The binder covered a surface of adenosylcobinamide-phosphate guanylyltransferase from Halobacillus where a loop near the N-terminus lies beside two C-terminal strands and the turn joining them. Nothing here was measured: all structures and outcomes came from computational prediction.

Target sequence: MEFVTGGAYNGKGKWVEEEWIDRHQEYTWINVKTQEAVLPDTNQLVLENIEFISKETEEGWAWLEPFITWENQHPQRRLLLIGTDMTKGMVPLEKSDRIWRDRTGFLYQMVMEEAEHAYVVWFGIAEQLK

Starting design, a 72-residue minibinder: SVPTLEELEDRFNDLVALILDPGSTRAQKQAAYDYVMAGVDLAQAVPGFPYARKVAGMREFAEELKAEFIDN

Predicted complex (target, then binder):
């Protein structure tokens, strides 16, 4: 699995679409914020806005496990996770937003540990972290 | 004086925060955009500024935000 992070409006989605996706093959793009995530019938899956998993559950890794298993079942399958970096700027005033920020931090630690490759996108420019 | 990359990033993040705030006015967004662009202009005027590609990217994304959320 691969992971892409960075600040809001820094071009994460554009970079993934232009540089990560093999545009000669079918792909599935799911925005976790607005869509129900399901296992795809394509070999390329992008899950966007994974920080919103942490908004609904403290068990964010358990939520991801079916997609990790799906990728591992076939060598042609590729999973990419996109998450906005929530560590920049002010500490949230609302308790629920602080819980969300903290849960997201724990989720990203586990995603980073599992990821084969990880990138930060800054203003359209990707830096490989691992 | 020429802002650091970190100061430019802070300006860009302030612009994003205003765009996401339903209570912000067009004038507040424009002022934040102008502040980003003033810093970008200064940084791009410095020969050998160490983050030239990131600054060029910041200009591009700031211009896109202006077109979508300020000028519309």
């Amino acid at each position: 699995m691969e992971f892409v992070t960075g600040g809001a409006y820094n071009g994460k989605g554009k970079w993934v679409e232009e540089e990560w996706i093999d545009r000669h093959q079918e792909y599935t793009w799911i925005n976790v914020k607005t869509q129900e995530a399901v296992l795809p019938d394509t070999n390329q899956l992008v899950l966007e806005n994974i920080e919103f998993i942490s908004k609904e559950t403290e068990e964010g890794w358990a939520w991801l496990e079916p997609f990790i298993t799906w990728e591992n079942q076939h060598p042609q399958r590729r999973l990419l996770l996109i998450g906005t970096d929530m560590t920049k700027g002010m500490v949230p005033l609302e308790k629920s937003d602080r819980i969300w920020r903290d849960r997201t931090g724990f989720l990203y630690q586990m995603v980073m540990e599992e990821a084969e490759h990880a990138y930060v996108v800054w203003f359209g420019i990707a830096e490989q972290l691992k | 004086s020429v802002p650091t990359l970190e100061e430019l990033e802070d300006r860009f993040n302030d612009l994003v925060a205003l765009i996401l705030d339903p209570g912000s006015t067009r004038a507040q967004k424009q002022a934040a955009y102008d502040y980003v662009m003033a810093g970008v202009d200064l940084a791009q005027a410095v020969p050998g500024f160490p983050y030239a590609r990131k600054v060029a990217g910041m200009r591009e994304f700031a211009e896109e935000l202006k077109a979508e959320f300020i000028d519309n």

On the target, the first loop carried Ala8, Tyr9, Asn10 and Gly11. The strands contributed Trp122, Ile125 and Glu127, with Phe123 and Gly124 in the turn, and another loop added Lys88, Gly89 and Met90. The binder faced this surface with helices 1 and 3. Each trial was built on, and compared with, the best design up to that point, called the template.

## Trial 1: Phe69→Tyr

Phe69→Tyr added a hydroxyl to a ring on binder helix 3 that rested against target Tyr9. The variant was predicted to associate with the target about as readily as the template, which stayed unchanged. Tyr69 hydrogen-bonded to Tyr9, while binder Phe12 gained contact with Tyr9 and binder Arg53 with target Ile125. The new bond may only have compensated for the ring packing it replaced.

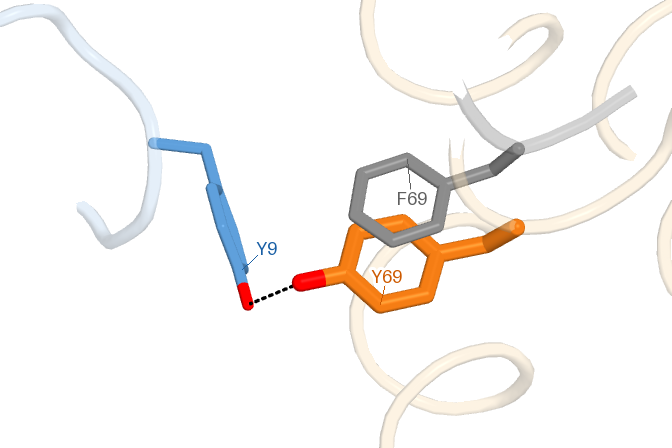
Phe69→Tyr beside target Tyr9, with the old side chain in gray, the new one in orange and the target in blue. Here and below, any dashes link polar atoms that lie close in one sampled model; the text follows the consensus of the predictions, so the two can differ.

## Trial 2: Phe12→Tyr

Phe12→Tyr made the same substitution on binder helix 1, where the ring lay against target Phe123. The edit improved predicted binding and entered the template. Tyr12 still met Phe123 and also hydrogen-bonded to the backbone of target Tyr9, probably helping by bridging the two loops. Elsewhere, binder Arg53 reached target Ile125 and binder Phe61 reached Tyr9, while binder Glu60 lost its salt bridge to target Lys14.

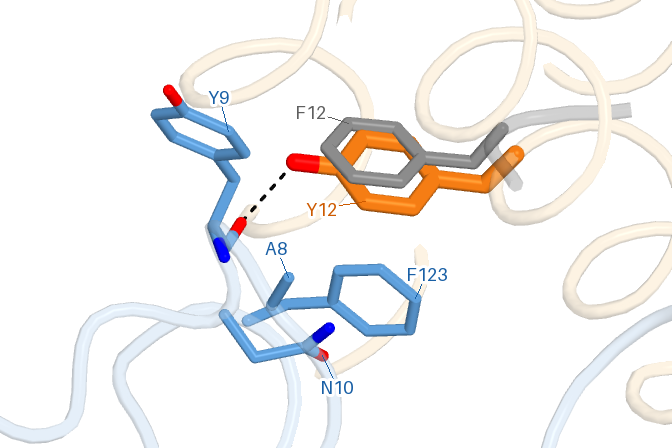
Phe12→Tyr with target Ala8, Tyr9, Asn10 and Phe123.

## Trial 3: Glu64→Arg

Glu64→Arg reversed the charge of a binder residue on helix 3 that had no lasting contact with the target. Predicted affinity stayed roughly flat, and the edit was set aside. Arg64 sat near the likewise positive target Lys14, but solvent and side-chain flexibility may have softened any repulsion.

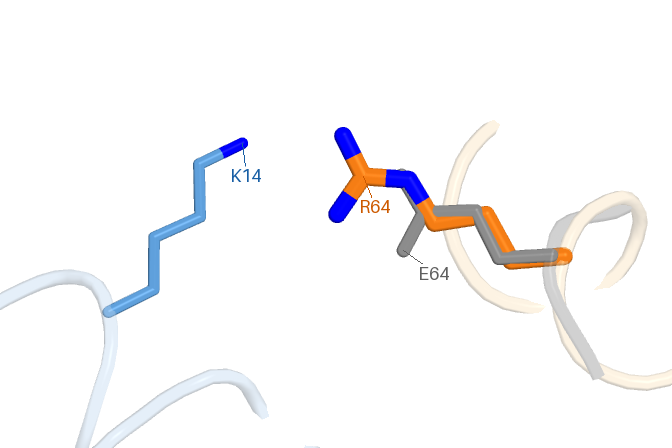
Glu64→Arg near target Lys14.

## Trial 4: Tyr12→Asp

Tyr12→Asp put a short acid on binder helix 1, replacing the ring that linked target Phe123 and the Tyr9 backbone. Computed affinity was far lower than the template's, and the variant could not be placed reliably on the target. Aspartate presumably lacked both the surface to cover Phe123 and the reach to make the hydrogen bond.

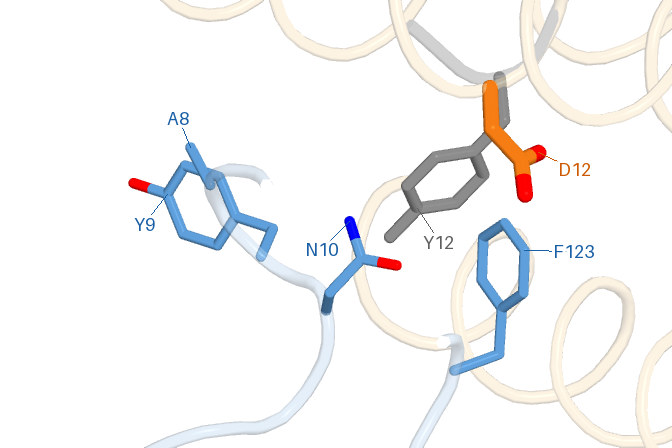
Tyr12→Asp laid onto the template's pose, with target Ala8, Tyr9, Asn10 and Phe123.

## Trial 5: Arg53→Lys

Arg53→Lys exchanged one positive side chain for another where binder helix 3 leaned on target Ile125. With this edit included, the binder was expected to track the template closely, and arginine stayed. Lys53 only grazed Ile125, suggesting that this contact contributed little.

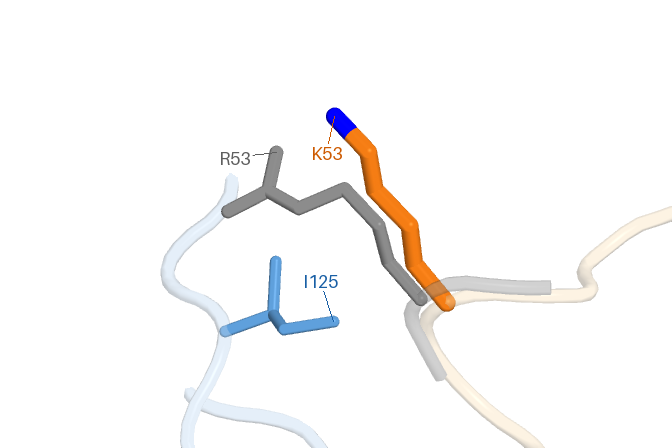
Arg53→Lys next to target Ile125.

## Trial 6: Glu9→Val

Glu9→Val replaced an acid on binder helix 1 that lay against target Phe123. The variant was predicted to associate more readily than the template and took its place. Val9 touched target Trp122 as well as Phe123. A compact nonpolar group probably suited these rings better than a carboxylate, which is costly to shield from water.

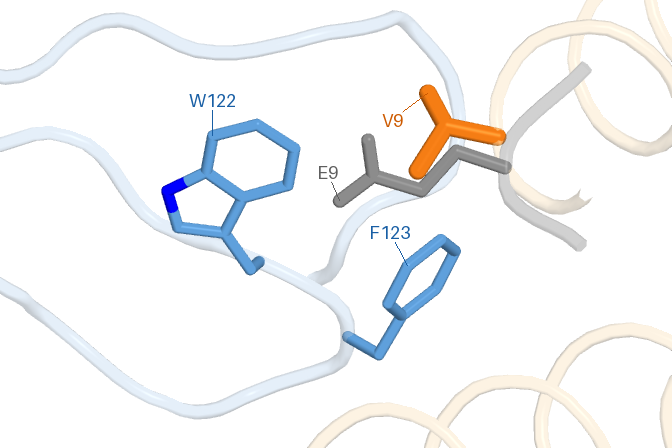
Glu9→Val with target Trp122 and Phe123.

## Trial 7: Met58→His

Met58→His introduced a polar ring on binder helix 3, where methionine had pressed against target Phe123. The edit severely impaired predicted binding and was dropped. No dependable pose emerged, so the cause was uncertain, but histidine may have been too rigid and polar for a space filled by a flexible, greasy chain.

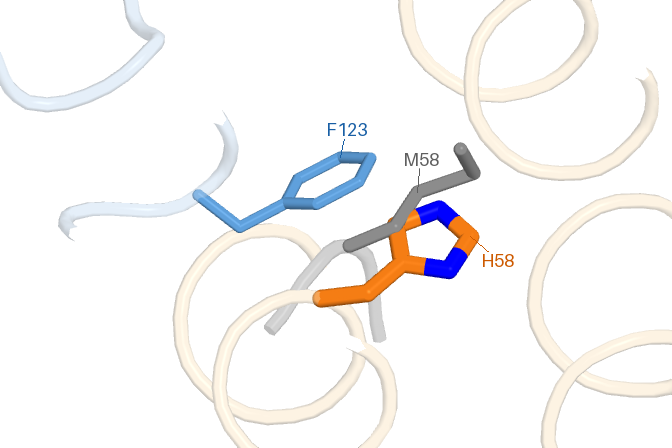
Met58→His beside target Phe123.

## Trial 8: Lys54→Leu and Gly57→Ile

Lys54→Leu and Gly57→Ile came together on binder helix 3. Lys54 had lain along target Trp122 and formed a salt bridge with Glu127, while Gly57 had only brushed target Phe123. Modelled affinity went down, and neither edit was kept.

Leu54 contacted target Trp122 and Ile125, and Ile57 met Phe123. However, the salt bridge disappeared, as did the contacts of binder Arg53 with Ile125 and binder Phe61 with target Gly124. Lost charge pairing or crowding at position 57 could each have been responsible.

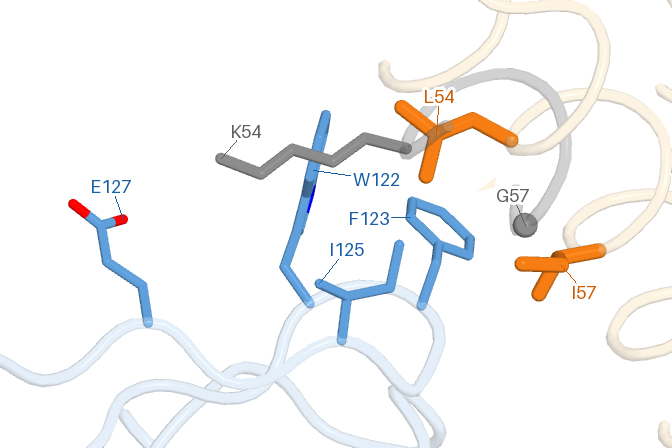
Lys54→Leu and Gly57→Ile with target Trp122, Phe123, Ile125 and Glu127.

## Trial 9: Phe61→Leu

Phe61→Leu removed a ring on binder helix 3 that spanned target Tyr9, Asn10, Gly11, Phe123 and Gly124. Relative to the template, predicted affinity was lower. Leu61 held on to only Asn10 and Phe123, and binder Val9 lost touch with target Trp122. Hydrophobicity alone seemed insufficient where a broad, flat ring had reached across both loops.

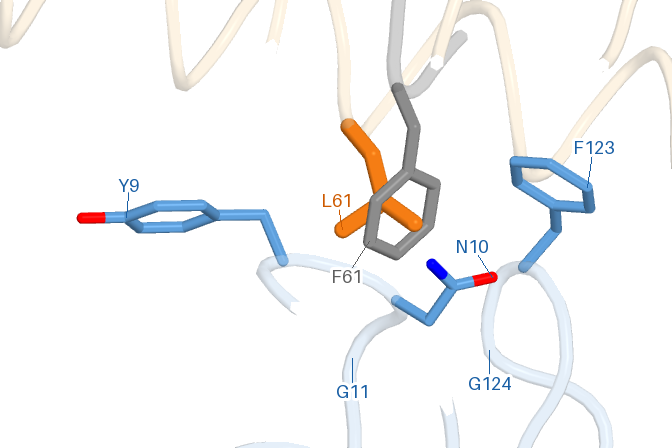
Phe61→Leu among target Tyr9, Asn10, Gly11, Phe123 and Gly124.

## Trial 10: Leu20→Phe and Phe61→Val

Leu20→Phe enlarged a residue on binder helix 1 that touched target Tyr9, and Phe61→Val shrank the helix 3 residue spanning the Tyr9 and Phe123 loops. With both included, the binder was expected to fall far short of the template. Its placement on the target was unresolved. Losing the Phe61 ring was a plausible cause, given the leucine result, though Phe20 may have contributed.

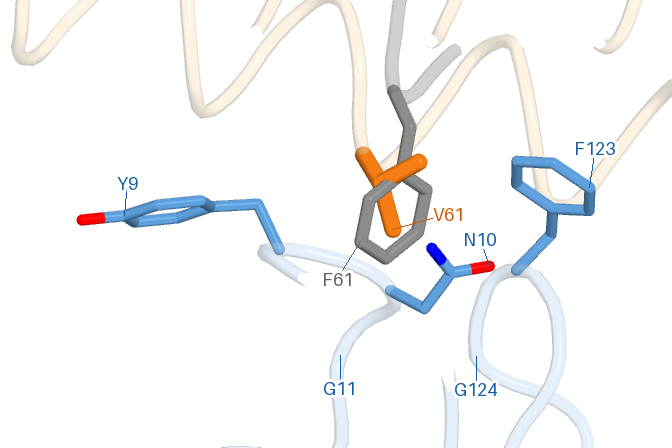
Phe61→Val with target Tyr9, Asn10, Gly11, Phe123 and Gly124.

## Trial 11: Leu5→Phe

Leu5→Phe placed a ring near the start of binder helix 1, where leucine had made no consistent target contact. The variant was predicted to associate more readily than the template and replaced it. Phe5 reached target Trp122 and Phe123, and binder Tyr12 now also nestled against target Tyr9. The larger side chain probably covered aromatic surface that leucine had left open.

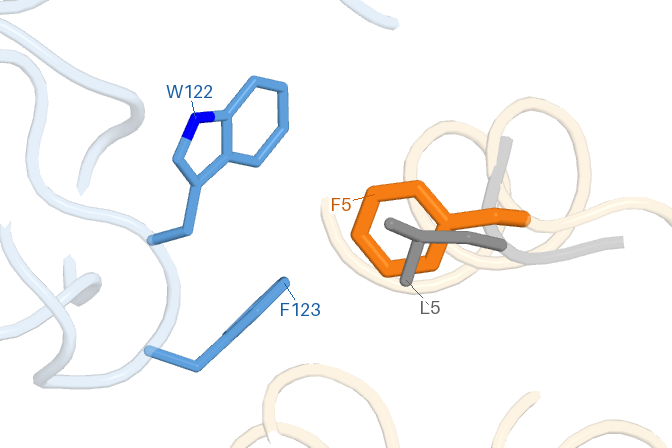
Leu5→Phe beside target Trp122 and Phe123.

## Trial 12: Val16→Lys

Val16→Lys put a long, charged side chain on binder helix 1, where valine had sat against target Tyr9. The edit greatly weakened predicted binding and was discarded.

Lys16 still touched Tyr9 and hydrogen-bonded to the backbone of target Ala8. Binder Lys54 gained contact with target Ile125, and binder Glu60 paired with target Lys14, but binder Tyr12 and Phe61 both lost their packing against Tyr9. Partly burying a charge and disturbing those rings likely cost more than the new contacts returned.

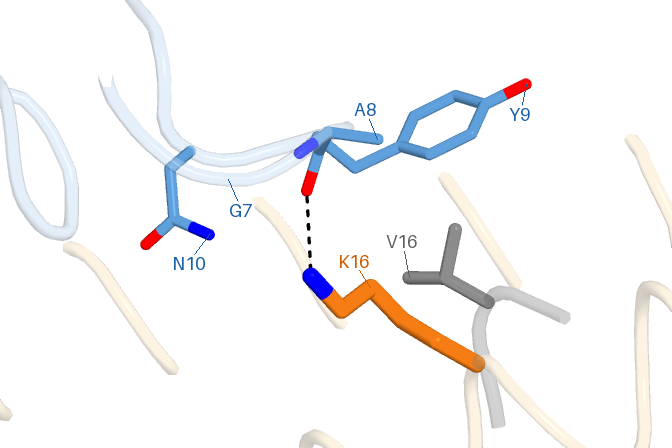
Val16→Lys with target Gly7, Ala8, Tyr9 and Asn10.

## Trial 13: Arg53→Lys

Arg53→Lys recurred in a template that now carried Phe5 and Val9, with the binder's helix 3 arginine still against target Ile125. Computed affinity was essentially level, and the template stood. Lysine again made only glancing contact with Ile125, supporting a minor role for that packing.

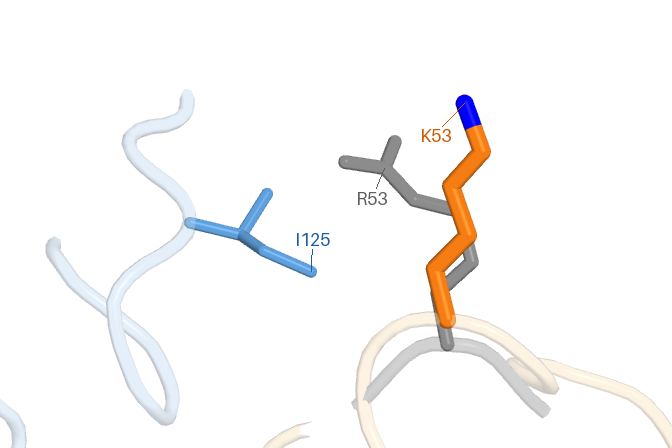
Arg53→Lys alongside target Ile125.

## Trial 14: Lys54→Ile and Met58→Tyr

Lys54→Ile and Met58→Tyr altered successive turns of binder helix 3, where lysine had engaged target Trp122 and Glu127, and methionine target Phe123. Predicted affinity was far below the template's, and no trustworthy arrangement of the complex emerged. Isoleucine could not form the salt bridge, and tyrosine may have been too bulky beside Phe123, but this trial could not separate their effects.

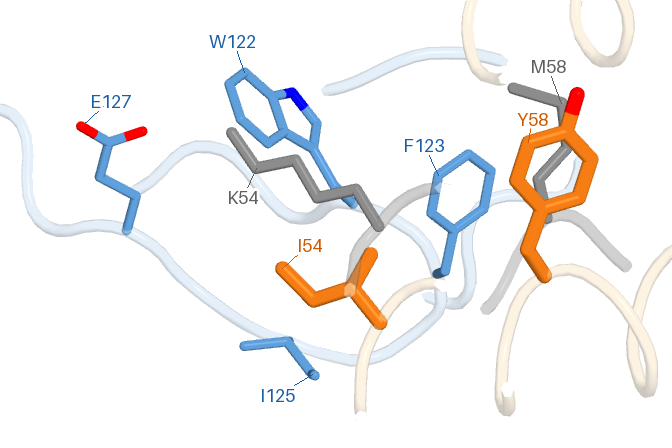
Lys54→Ile and Met58→Tyr with target Trp122, Phe123, Ile125 and Glu127.

## Trial 15: Val16→Gly

Val16→Gly removed a side chain on binder helix 1 that abutted target Tyr9. As long as it carried this edit, the binder was expected to underperform the template. Gly16 scarcely reached Tyr9, and a new contact between that ring and binder Ile19 apparently did not compensate. Glycine may also have loosened the helix. Together with the lysine result, this pointed to a need for modest nonpolar bulk.

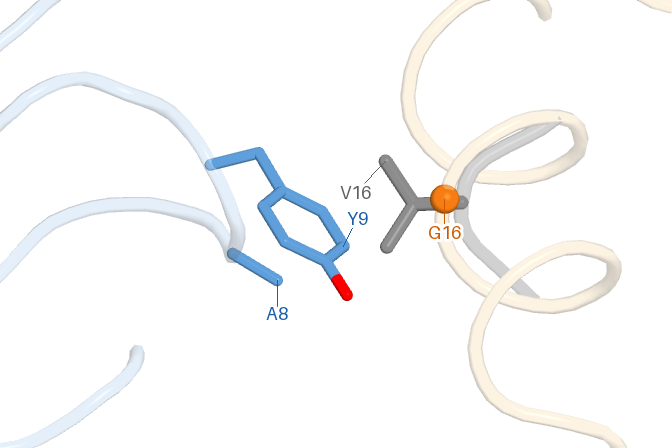
Val16→Gly near target Ala8 and Tyr9.

## Trial 16: Met58→Val

Met58→Val shortened a side chain on binder helix 3 that lay against target Phe123. The variant was predicted to associate less readily than the template, so methionine stayed. Val58 still touched Phe123, but binder Tyr12 lost its packing against target Tyr9. Since the variants with rings here had also fared poorly, methionine's length and flexibility probably gave the best fit.

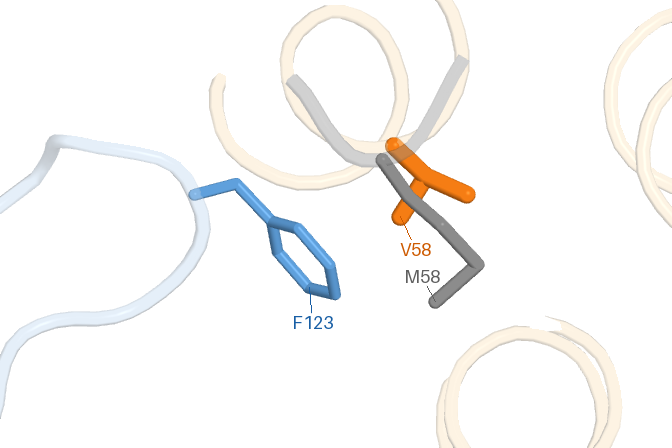
Met58→Val next to target Phe123.

## Trial 17: Asp10→Leu and Tyr51→Glu

Asp10→Leu on binder helix 1 accompanied Tyr51→Glu in a binder loop; neither old residue had touched the target consistently. The pair improved predicted binding, and both edits entered the template.

Leu10 skimmed target Lys88 and Gly89, and binder Asn13 gained a hydrogen bond to the Lys88 backbone. Glu51 lay near target Glu127, a normally unfavorable meeting of like charges. Engaging the Lys88 loop may have helped, but the contacts explained the gain only partly, and neither edit could be credited alone.

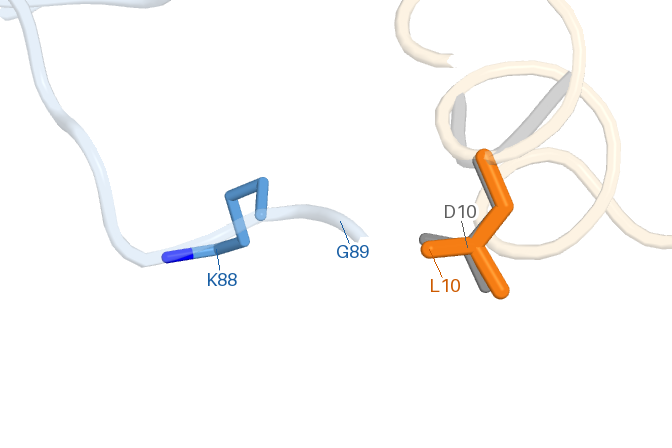
Asp10→Leu beside target Lys88 and Gly89.

## Trial 18: Lys54→Ile

Lys54→Ile, now alone, replaced the residue on binder helix 3 that lay along target Trp122 and paired with Glu127. Modelled affinity fell, and the template kept its lysine. Ile54 touched Trp122 and Phe123, but the salt bridge was gone, and binder Phe5 and Val9 lost contact with Phe123. These losses apparently outweighed binder Leu20 meeting target Tyr9 and binder Glu51 no longer sitting near Glu127. The drop was milder than in trial 14, suggesting that Tyr58 had added to that one, although the templates differed.

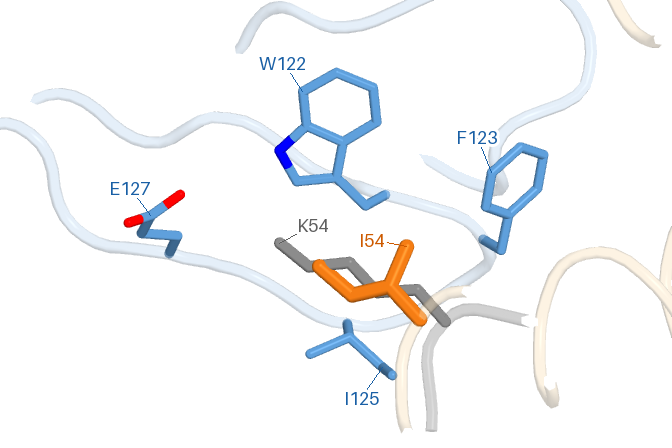
Lys54→Ile with target Trp122, Phe123, Ile125 and Glu127.

## The resulting design

The best design came from trial 17 and was predicted to bind far better than the start, with a confidently modelled interface. It carried Leu5→Phe, Glu9→Val, Asp10→Leu, Phe12→Tyr and Tyr51→Glu.

Final sequence: SVPTFEELVLRYNDLVALILDPGSTRAQKQAAYDYVMAGVDLAQAVPGFPEARKVAGMREFAEELKAEFIDN

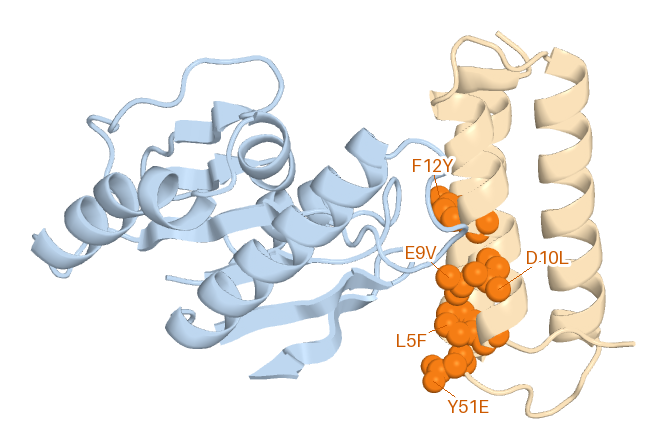
The whole final complex, with the target in pale blue, the binder in pale orange and side chains that differ from the start as orange spheres.

## What the target wanted from a binder

The predictions favored close, largely nonpolar cover of target Tyr9, Trp122 and Phe123. On binder helix 1, that meant an aromatic ring at position 5, compact hydrophobic residues at 9 and 16, and a tyrosine at 12 to combine ring packing with a backbone hydrogen bond. On helix 3, they favored lysine at 54 to pair with target Glu127, flexible methionine at 58, and phenylalanine at 61 to span two loops. Binder Leu10 and Glu51 were supported only as a pair, while positions 53, 64 and 69 tolerated the substitutions tried.

The predictions disfavored a short acid at binder position 12, lysine or glycine at 16, aliphatic replacements at 54, rings or a short branched chain at 58, and smaller side chains at 61. They gave little reason to pursue new contacts at the expense of the Glu127 salt bridge or the binder's ring packing at positions 12 and 61.